A binder for this site on the bacterial large ribosomal subunit protein uL22 has to cover a helix and a neighboring strand where nonpolar side chains are mixed with hydroxyls and positive charges. Burying the greasy parts is favorable, but polar groups stripped of water need new partners. Every structure here was modeled, so read each effect on binding as a prediction rather than a measurement.

Target sequence: MLSVARARFLRITPRKLRVVADLVRGRTVAQAIVILDHTPKHGSAVLKKILKSAQTSAQIKDPAAKPEELRIATLTVDGGPVLKRWMPRAHGRATPIIKRTAHAVVELEKESAPEPKARIAK

Starting minibinder, 74 residues in three helices: SREELREAEAELNKSLSIMGNHLREIMPELDDPEERRELLEMHLNAFKEYAAGYEPRLARRMIRRAERIVRQFQ

Predicted starting complex, target first:
């Protein structure tokens, strides 16, 4: 496992996020971005942002890593807390507004590693 | 050797640049303080893990640089 990215309190329902997550689970980051770019759903933009953050975390650990070399090893979507808001109404009353959130965890692995990076020997 | 040390520092600087560039790109889009904190922590920890494979004095120096970068976004 090269990197893990967590995104919590996403303003999207877990069901909607899972729809797009299922399209890209097990693919490389490069493949996933292409799929999401051609999937006109709100969850696609959300997931693409998460994947780009995970890719960056992997590239911090391995600057030579390319998106086509990074495989989505794990992509989980869980329910987050419900956000309760109040919409003001007439006569001092308010209507409750309930917003579901989601949590996502992305784990990336390098699909292949030709030669290990050389390190400075002591 | 001096050449190996220069190459190591260049590799760590490339990683720092990747971190800094992404943080500059994404932080304006993050309004939630918790989301910002989590991203900063995630990227800093990734750099620390990468730097741990290098000579300890170099790693400490470069980690301090990474910490200064992260502080700019707090």
């Amino acid at each position: 496992m090269l990197s893990v990215a967590r995104a919590r309190f996403l303003r999207i329902t877990p069901r909607k996020l899972r729809v797009v997550a299922d399209l890209v689970r097990g693919r490389t980051v490069a493949q996933a971005i292409v799929i999401l770019d051609h999937t006109p759903k709100h969850g696609s933009a959300v997931l693409k942002k998460i994947l780009k953050s995970a890719q960056t975390s992997a590239q911090i650990k391995d600057p030579a890593a390319k998106p086509e070399e990074l495989r989505i090893a794990t992509l989980t979507v869980d329910g987050g807390p419900v956000l309760k808001r109040w919409m003001p109404r007439a006569h001092g009353r308010a209507t409750p507004i309930i917003k579901r959130t989601a949590h996502a965890v992305v784990e990336l692995e390098k699909e292949s590693a030709p030669e290990p990076k050389a390190r400075i020997a002591k | 050797s001096r050449e190996e040390l220069r190459e190591a520092e260049a590799e760590l600087n490339k990683s720092l640049s990747i971190m800094g560039n992404h943080l500059r790109e994404i932080m304006p889009e993050l309004d939630d303080p918790e989301e910002r904190r989590e991203l900063l922590e995630m990227h800093l920890n990734a750099f620390k893990e990468y730097a741990a494979g290098y000579e300890p004095r170099l790693a400490r120096r470069m980690i301090r640089r990474a910490e200064r970068i992260v502080r700019q976004f707090q």

The first variant was E4I/E29D/Y50V/G53A. Binder Tyr50, in helix 2, rested against target Lys61 and Pro63, while Glu4, Glu29 and Gly53 only grazed target Ile120, Lys49 and Arg119, respectively. Predicted affinity decreased sharply from the start. No reliable binding pose emerged; losing the aromatic ring may have contributed, but the replacements could not be separated.

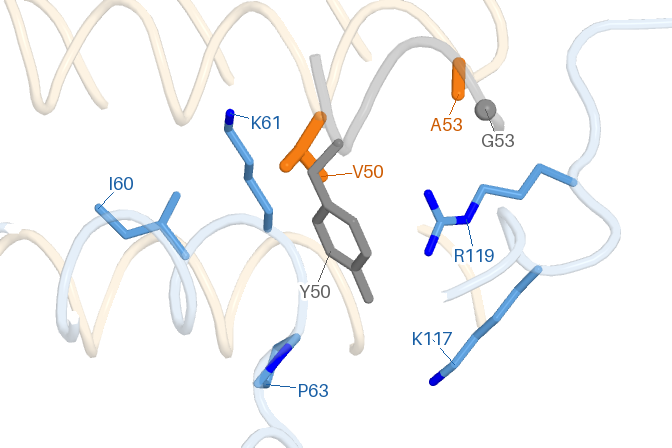
Y50V/G53A near target Ile60, Lys61, Pro63 and Arg119, with old side chains gray, new ones orange and target residues blue. Dashes in these pictures mark polar contacts in a single prediction; the text counts only contacts that most of the models share.

Y50N changed only that tyrosine, which covered target Lys61 and Pro63. It was expected to reduce affinity. The asparagine hydrogen-bonded to the backbone of target Ile60 and still lay against Lys61, but no longer reached Pro63. In this setting, the new bond apparently did not repay the lost packing.

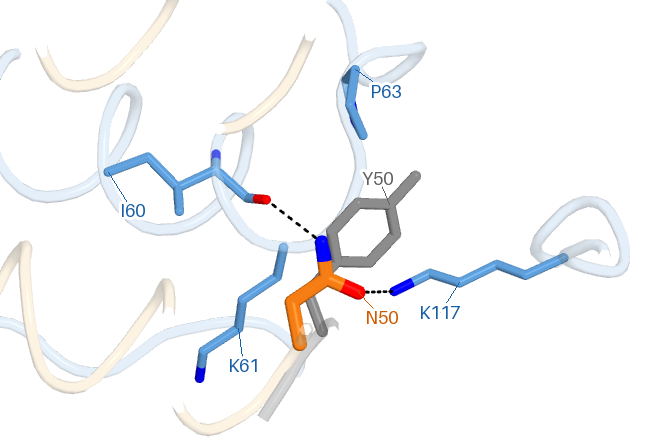
Y50N beside target Ile60, Lys61 and Pro63.

E29P/L39V/Y50F/P56S again altered the ring over target Lys61 and Pro63. Binder Glu29 and Leu39 had brushed target Lys49 and Ser53, and Pro56 in helix 3 had no consistent partner. The set was predicted to diminish binding greatly, and the binder could not be placed with confidence. Phenylalanine keeps the ring, so proline disturbing helix 1 was one plausible, untested cause.

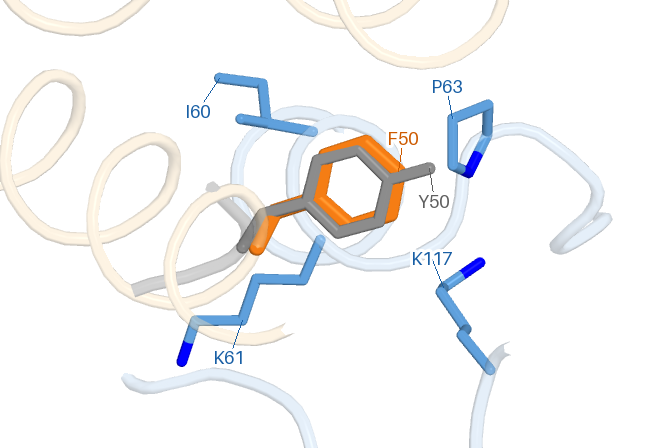
Y50F with target Ile60, Lys61 and Pro63.

L30F replaced a binder loop leucine that lightly touched target Lys49. This was expected to hurt binding badly. No dependable pose remained, perhaps because the larger, rigid ring did not fit the turn between the first two helices.

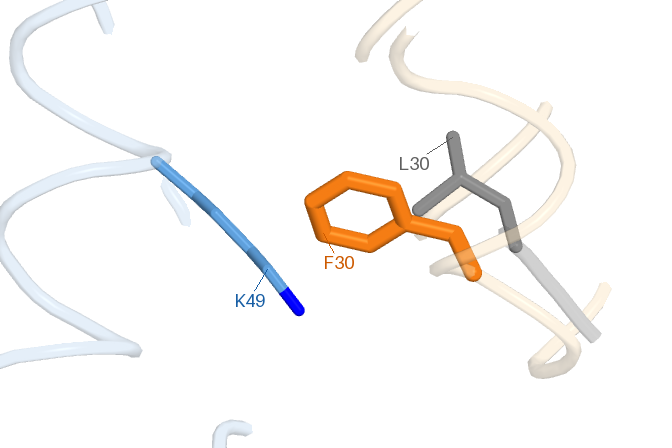
L30F next to target Lys49.

In L5Y/I18L/I26M/P56V, binder Ile18 had sat against target Gln59 and Pro63, and Ile26 against target Lys49. Leu5, also in helix 1, had skimmed target Ile120, while Pro56 had no stable contact. A large decrease in predicted affinity followed. Tyr5 settled onto target Ile120 and Leu18 kept both partners, but Met26 left target Lys49 and only grazed Ser53. That loss may have mattered, although it was never isolated.

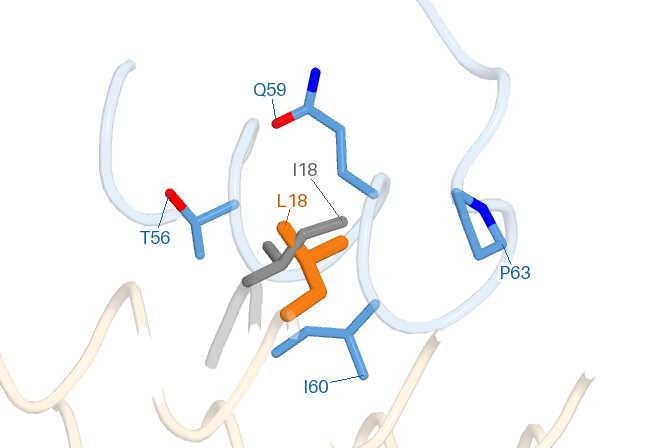
I18L among target Thr56, Gln59, Ile60 and Pro63.

G53K added a side chain in helix 2, where the glycine had been in marginal contact with target Arg119. The replacement was expected to enhance affinity, and this variant became the current lead. Binder Lys53 only brushed target Lys61, so contacts did not explain the gain. Lysine favors helices more than glycine does and might have steadied the binder.

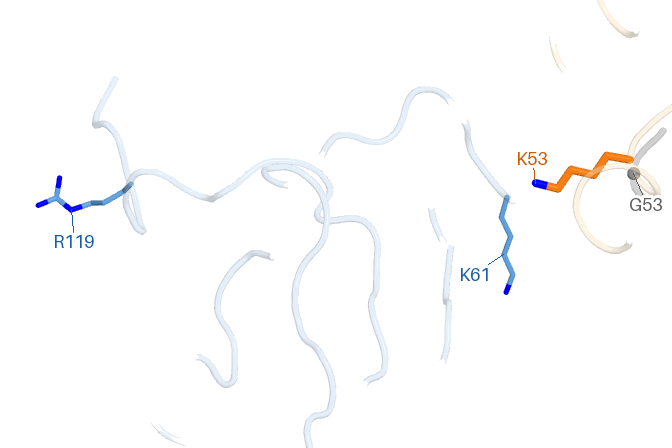
G53K with target Lys61 and Arg119.

S15K/E34L/F47L/E49A was built on that lead. Binder Ser15 had hydrogen-bonded to the backbone of target Ile60, and Phe47 had leaned on the same residue. Glu49 had formed a salt bridge with target Lys61, and Glu34 had just reached target Arg8. Predicted affinity decreased steeply, with no trustworthy pose. Disturbing several interactions around Ile60 and Lys61 together was probably too much.

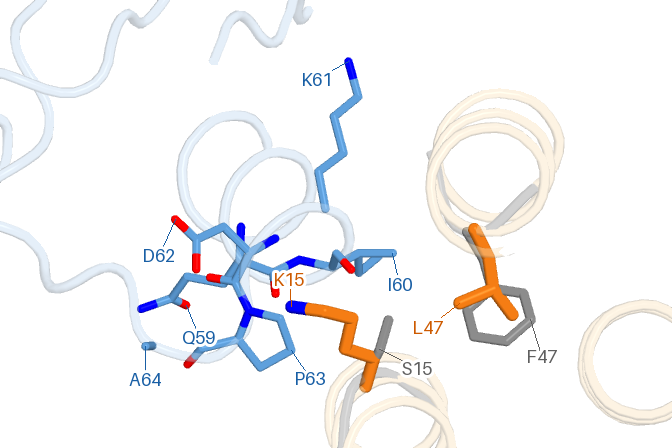
S15K/F47L laid onto the earlier pose, near target Gln59, Ile60, Lys61 and Pro63.

E11T changed a helix 1 glutamate that scarcely met target Pro63. It was predicted to diminish binding severely, and no convincing complex was obtained. So faint a contact offered little explanation, though the beta-branched threonine may have weakened the helix.

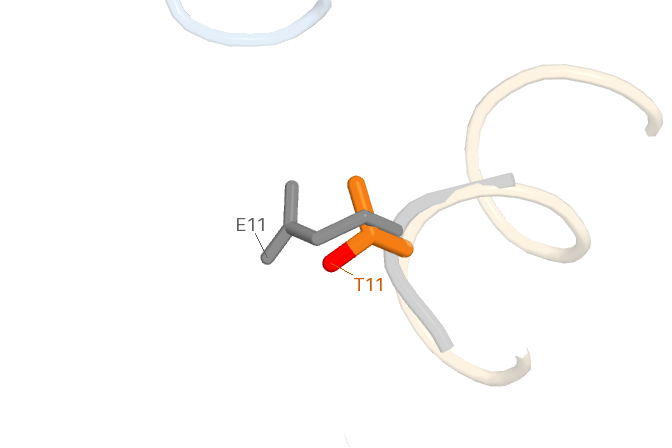
E11T laid onto the earlier pose, with no target residue close enough to draw.

R2N/A46S/Y50N/V70I combined two binder positions lacking steady contacts, Arg2 and Val70, with two at the interface in helix 2. Ala46 had nestled against target Ile60 and Lys61, and Tyr50 against Lys61 and Pro63. The combination was predicted to boost binding, so all four replacements joined G53K in the current lead.

Ser46 kept alanine's contacts and added both packing and a hydrogen bond with target Ser57. Asn50 again bonded to the backbone of target Ile60 and lay against Lys61. Small polar side chains plausibly suited this patch by reaching its hydroxyl and backbone without crowding them. Y50N alone had lowered predicted affinity, so its cost was either offset or altered by the new background, and no single replacement could be credited.

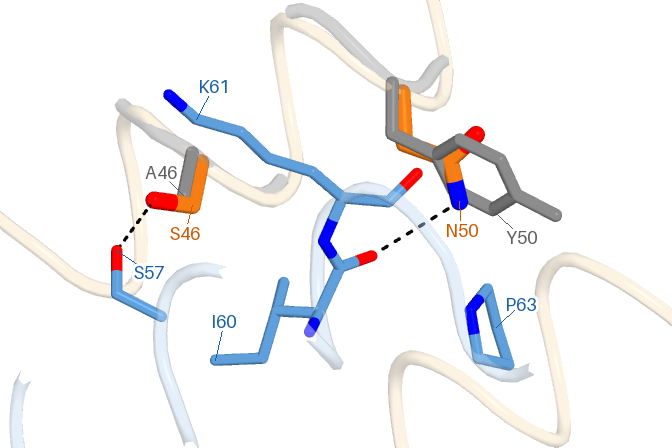
A46S/Y50N beside target Ser57, Ile60, Lys61 and Pro63.

E35D shortened a helix 2 glutamate that had formed a salt bridge with target Lys49 at the start but only grazed it in the current lead. Predicted affinity decreased. Asp35 made a faint contact with target Arg8 instead. With the charge unchanged, shorter reach or poorer helix propensity seemed the likely cause.

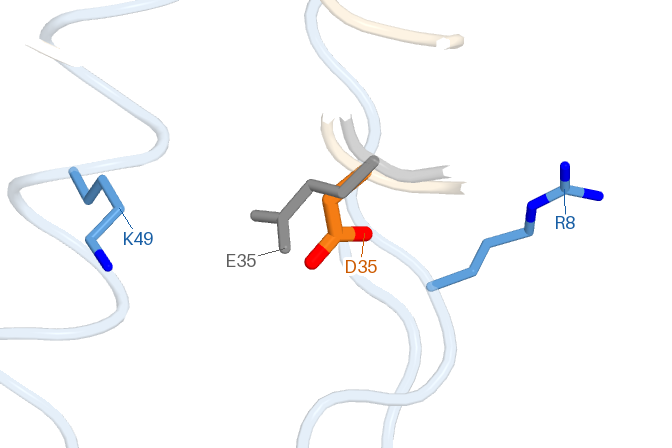
E35D with target Arg8 and Lys49.

Next came E11K/K14E/M19A/K53V. In helix 1, Lys14 had pressed against target Pro63 and Met19 against target Ile60, while binder Glu11 and Lys53 had skimmed target Pro63 and Lys61. The variant was expected to reduce affinity greatly and yielded no reliable pose. Alanine probably left Ile60 less covered, but the charge reversals or the valine could also have contributed.

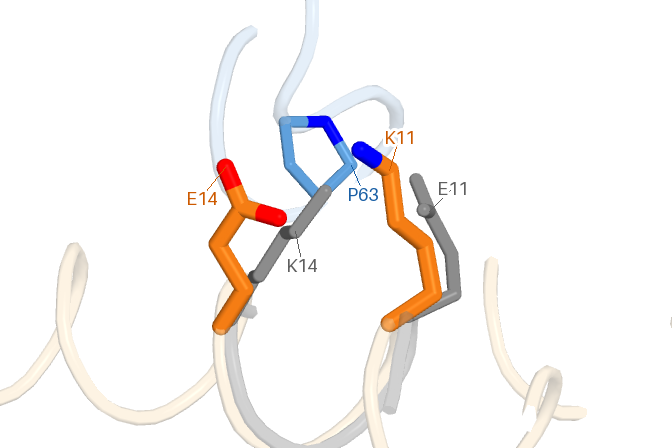
E11K/K14E laid onto the earlier pose, near target Pro63.

E55D shortened a binder loop residue with no lasting target contact. Predicted affinity was essentially unchanged, and the replacement was not kept. Asp55 also found no partner, consistent with a position that tolerated either acid.

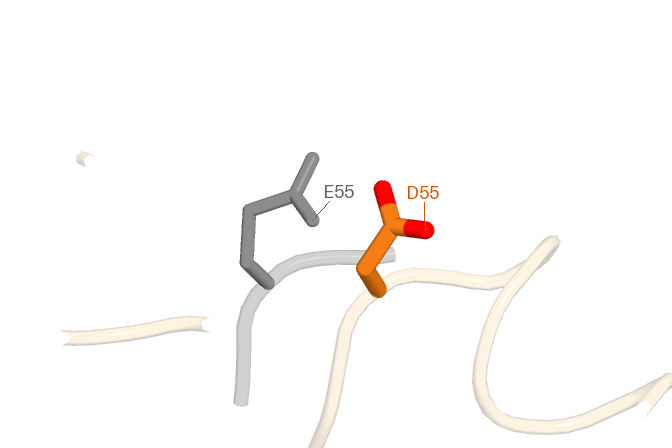
E55D, with no target residue near enough to show.

M42Q replaced a helix 2 methionine lying across target Ala5, Ser53 and Ser57. It was expected neither to help nor to hurt, so methionine stayed. Gln42 still touched target Ala5 and hydrogen-bonded to Ser57 and the Arg6 backbone. Binder Glu38 gained packing against target Arg8, and binder His43 gained a hydrogen bond to Ser57 while Ser46 lost its own. The gains may have been canceled by that loss and the cost of burying an amide.

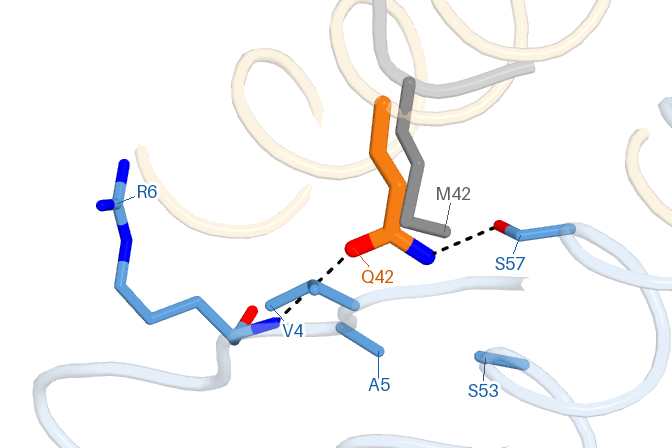
M42Q among target Ala5, Arg6, Ser53 and Ser57.

K53P replaced the binder lysine that brushed target Lys61. Predicted affinity decreased drastically, and the binder had no well-defined placement. Proline lacks a backbone amide hydrogen and probably distorted this part of helix 2.

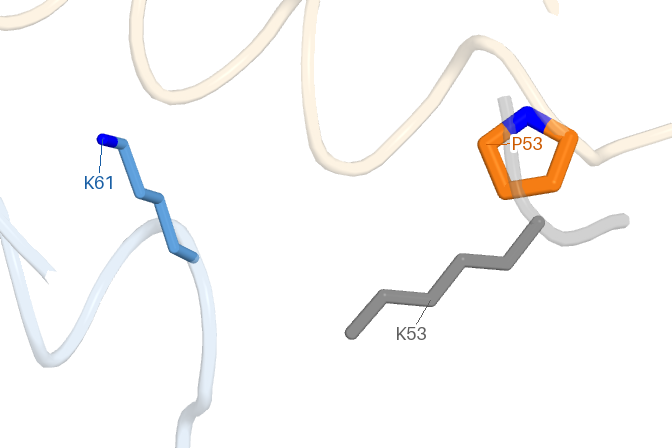
K53P near target Lys61.

In H22Y/S46D/A52S/K53G, binder His22 had rested on target Ser53 and Thr56, and Ser46 had bonded to target Ser57 beside Ile60 and Lys61. Binder Ala52 had no regular partner, and Lys53 only grazed target Lys61. These replacements were expected to hurt binding greatly, leaving no credible pose. A buried charge at position 46 or a larger ring at 22 could have been responsible, compounded by undoing G53K.

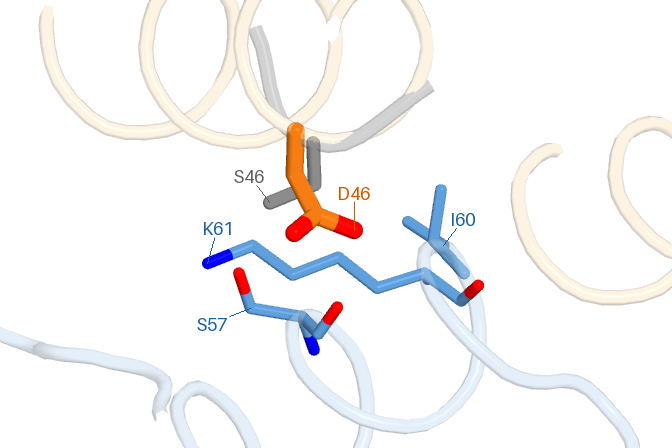
S46D laid onto the earlier pose, with target Ser57, Ile60 and Lys61.

S15R/E38D/E49Q/K53E altered the binder's salt bridges, from Glu38 to target Arg8 and from Glu49 to target Lys61. It also replaced Ser15, bonded to the target Ile60 backbone, and Lys53, at the fringe of target Lys61. The variant was predicted to diminish binding strongly. Without a dependable pose, weakened charge pairing and crowding by arginine remained only suspects.

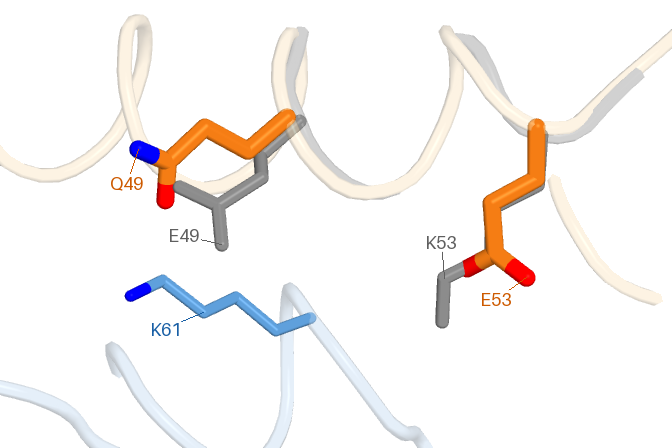
E49Q/K53E laid onto the earlier pose, beside target Lys61.

The best design overall was R2N/A46S/Y50N/G53K/V70I, which had a confidently modeled interface and higher predicted affinity than the start.

Its sequence: SNEELREAEAELNKSLSIMGNHLREIMPELDDPEERRELLEMHLNSFKENAAKYEPRLARRMIRRAERIIRQFQ

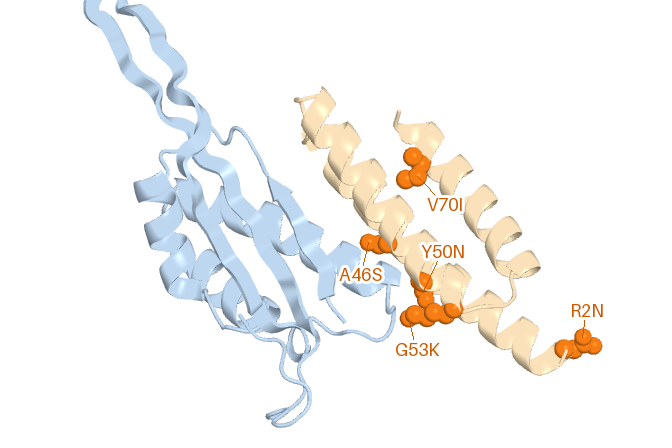
The whole final complex, with the target pale blue, the binder pale orange and side chains that differ from the start as orange spheres.

The predictions favored a binder that surrounded target Ile60, packing it with Met19, His43 and Phe47 and bonding to its backbone through small polar Ser15 and Asn50. Asn50 was favored only in a combination that included Ser46, whose hydroxyl suited target Ser57. Binder Lys14 and Ile18 covered target Pro63, His22 met target Ser53 and Thr56, and aliphatic Ile26 and Leu30 lay against target Lys49. Acidic Glu38 and Glu49 paired with target Arg8 and Lys61. Binder position 42 accepted methionine or glutamine, while 53 did best with lysine.

The predictions argued against phenylalanine at binder position 30, threonine at 11, aspartate at 35 and proline at 53, and against changing several of the contacts around Ile60 and Lys61 in ways that gave up their packing or polar partners. Even positions that hardly met the target mattered, probably because they kept the binder's helices in shape.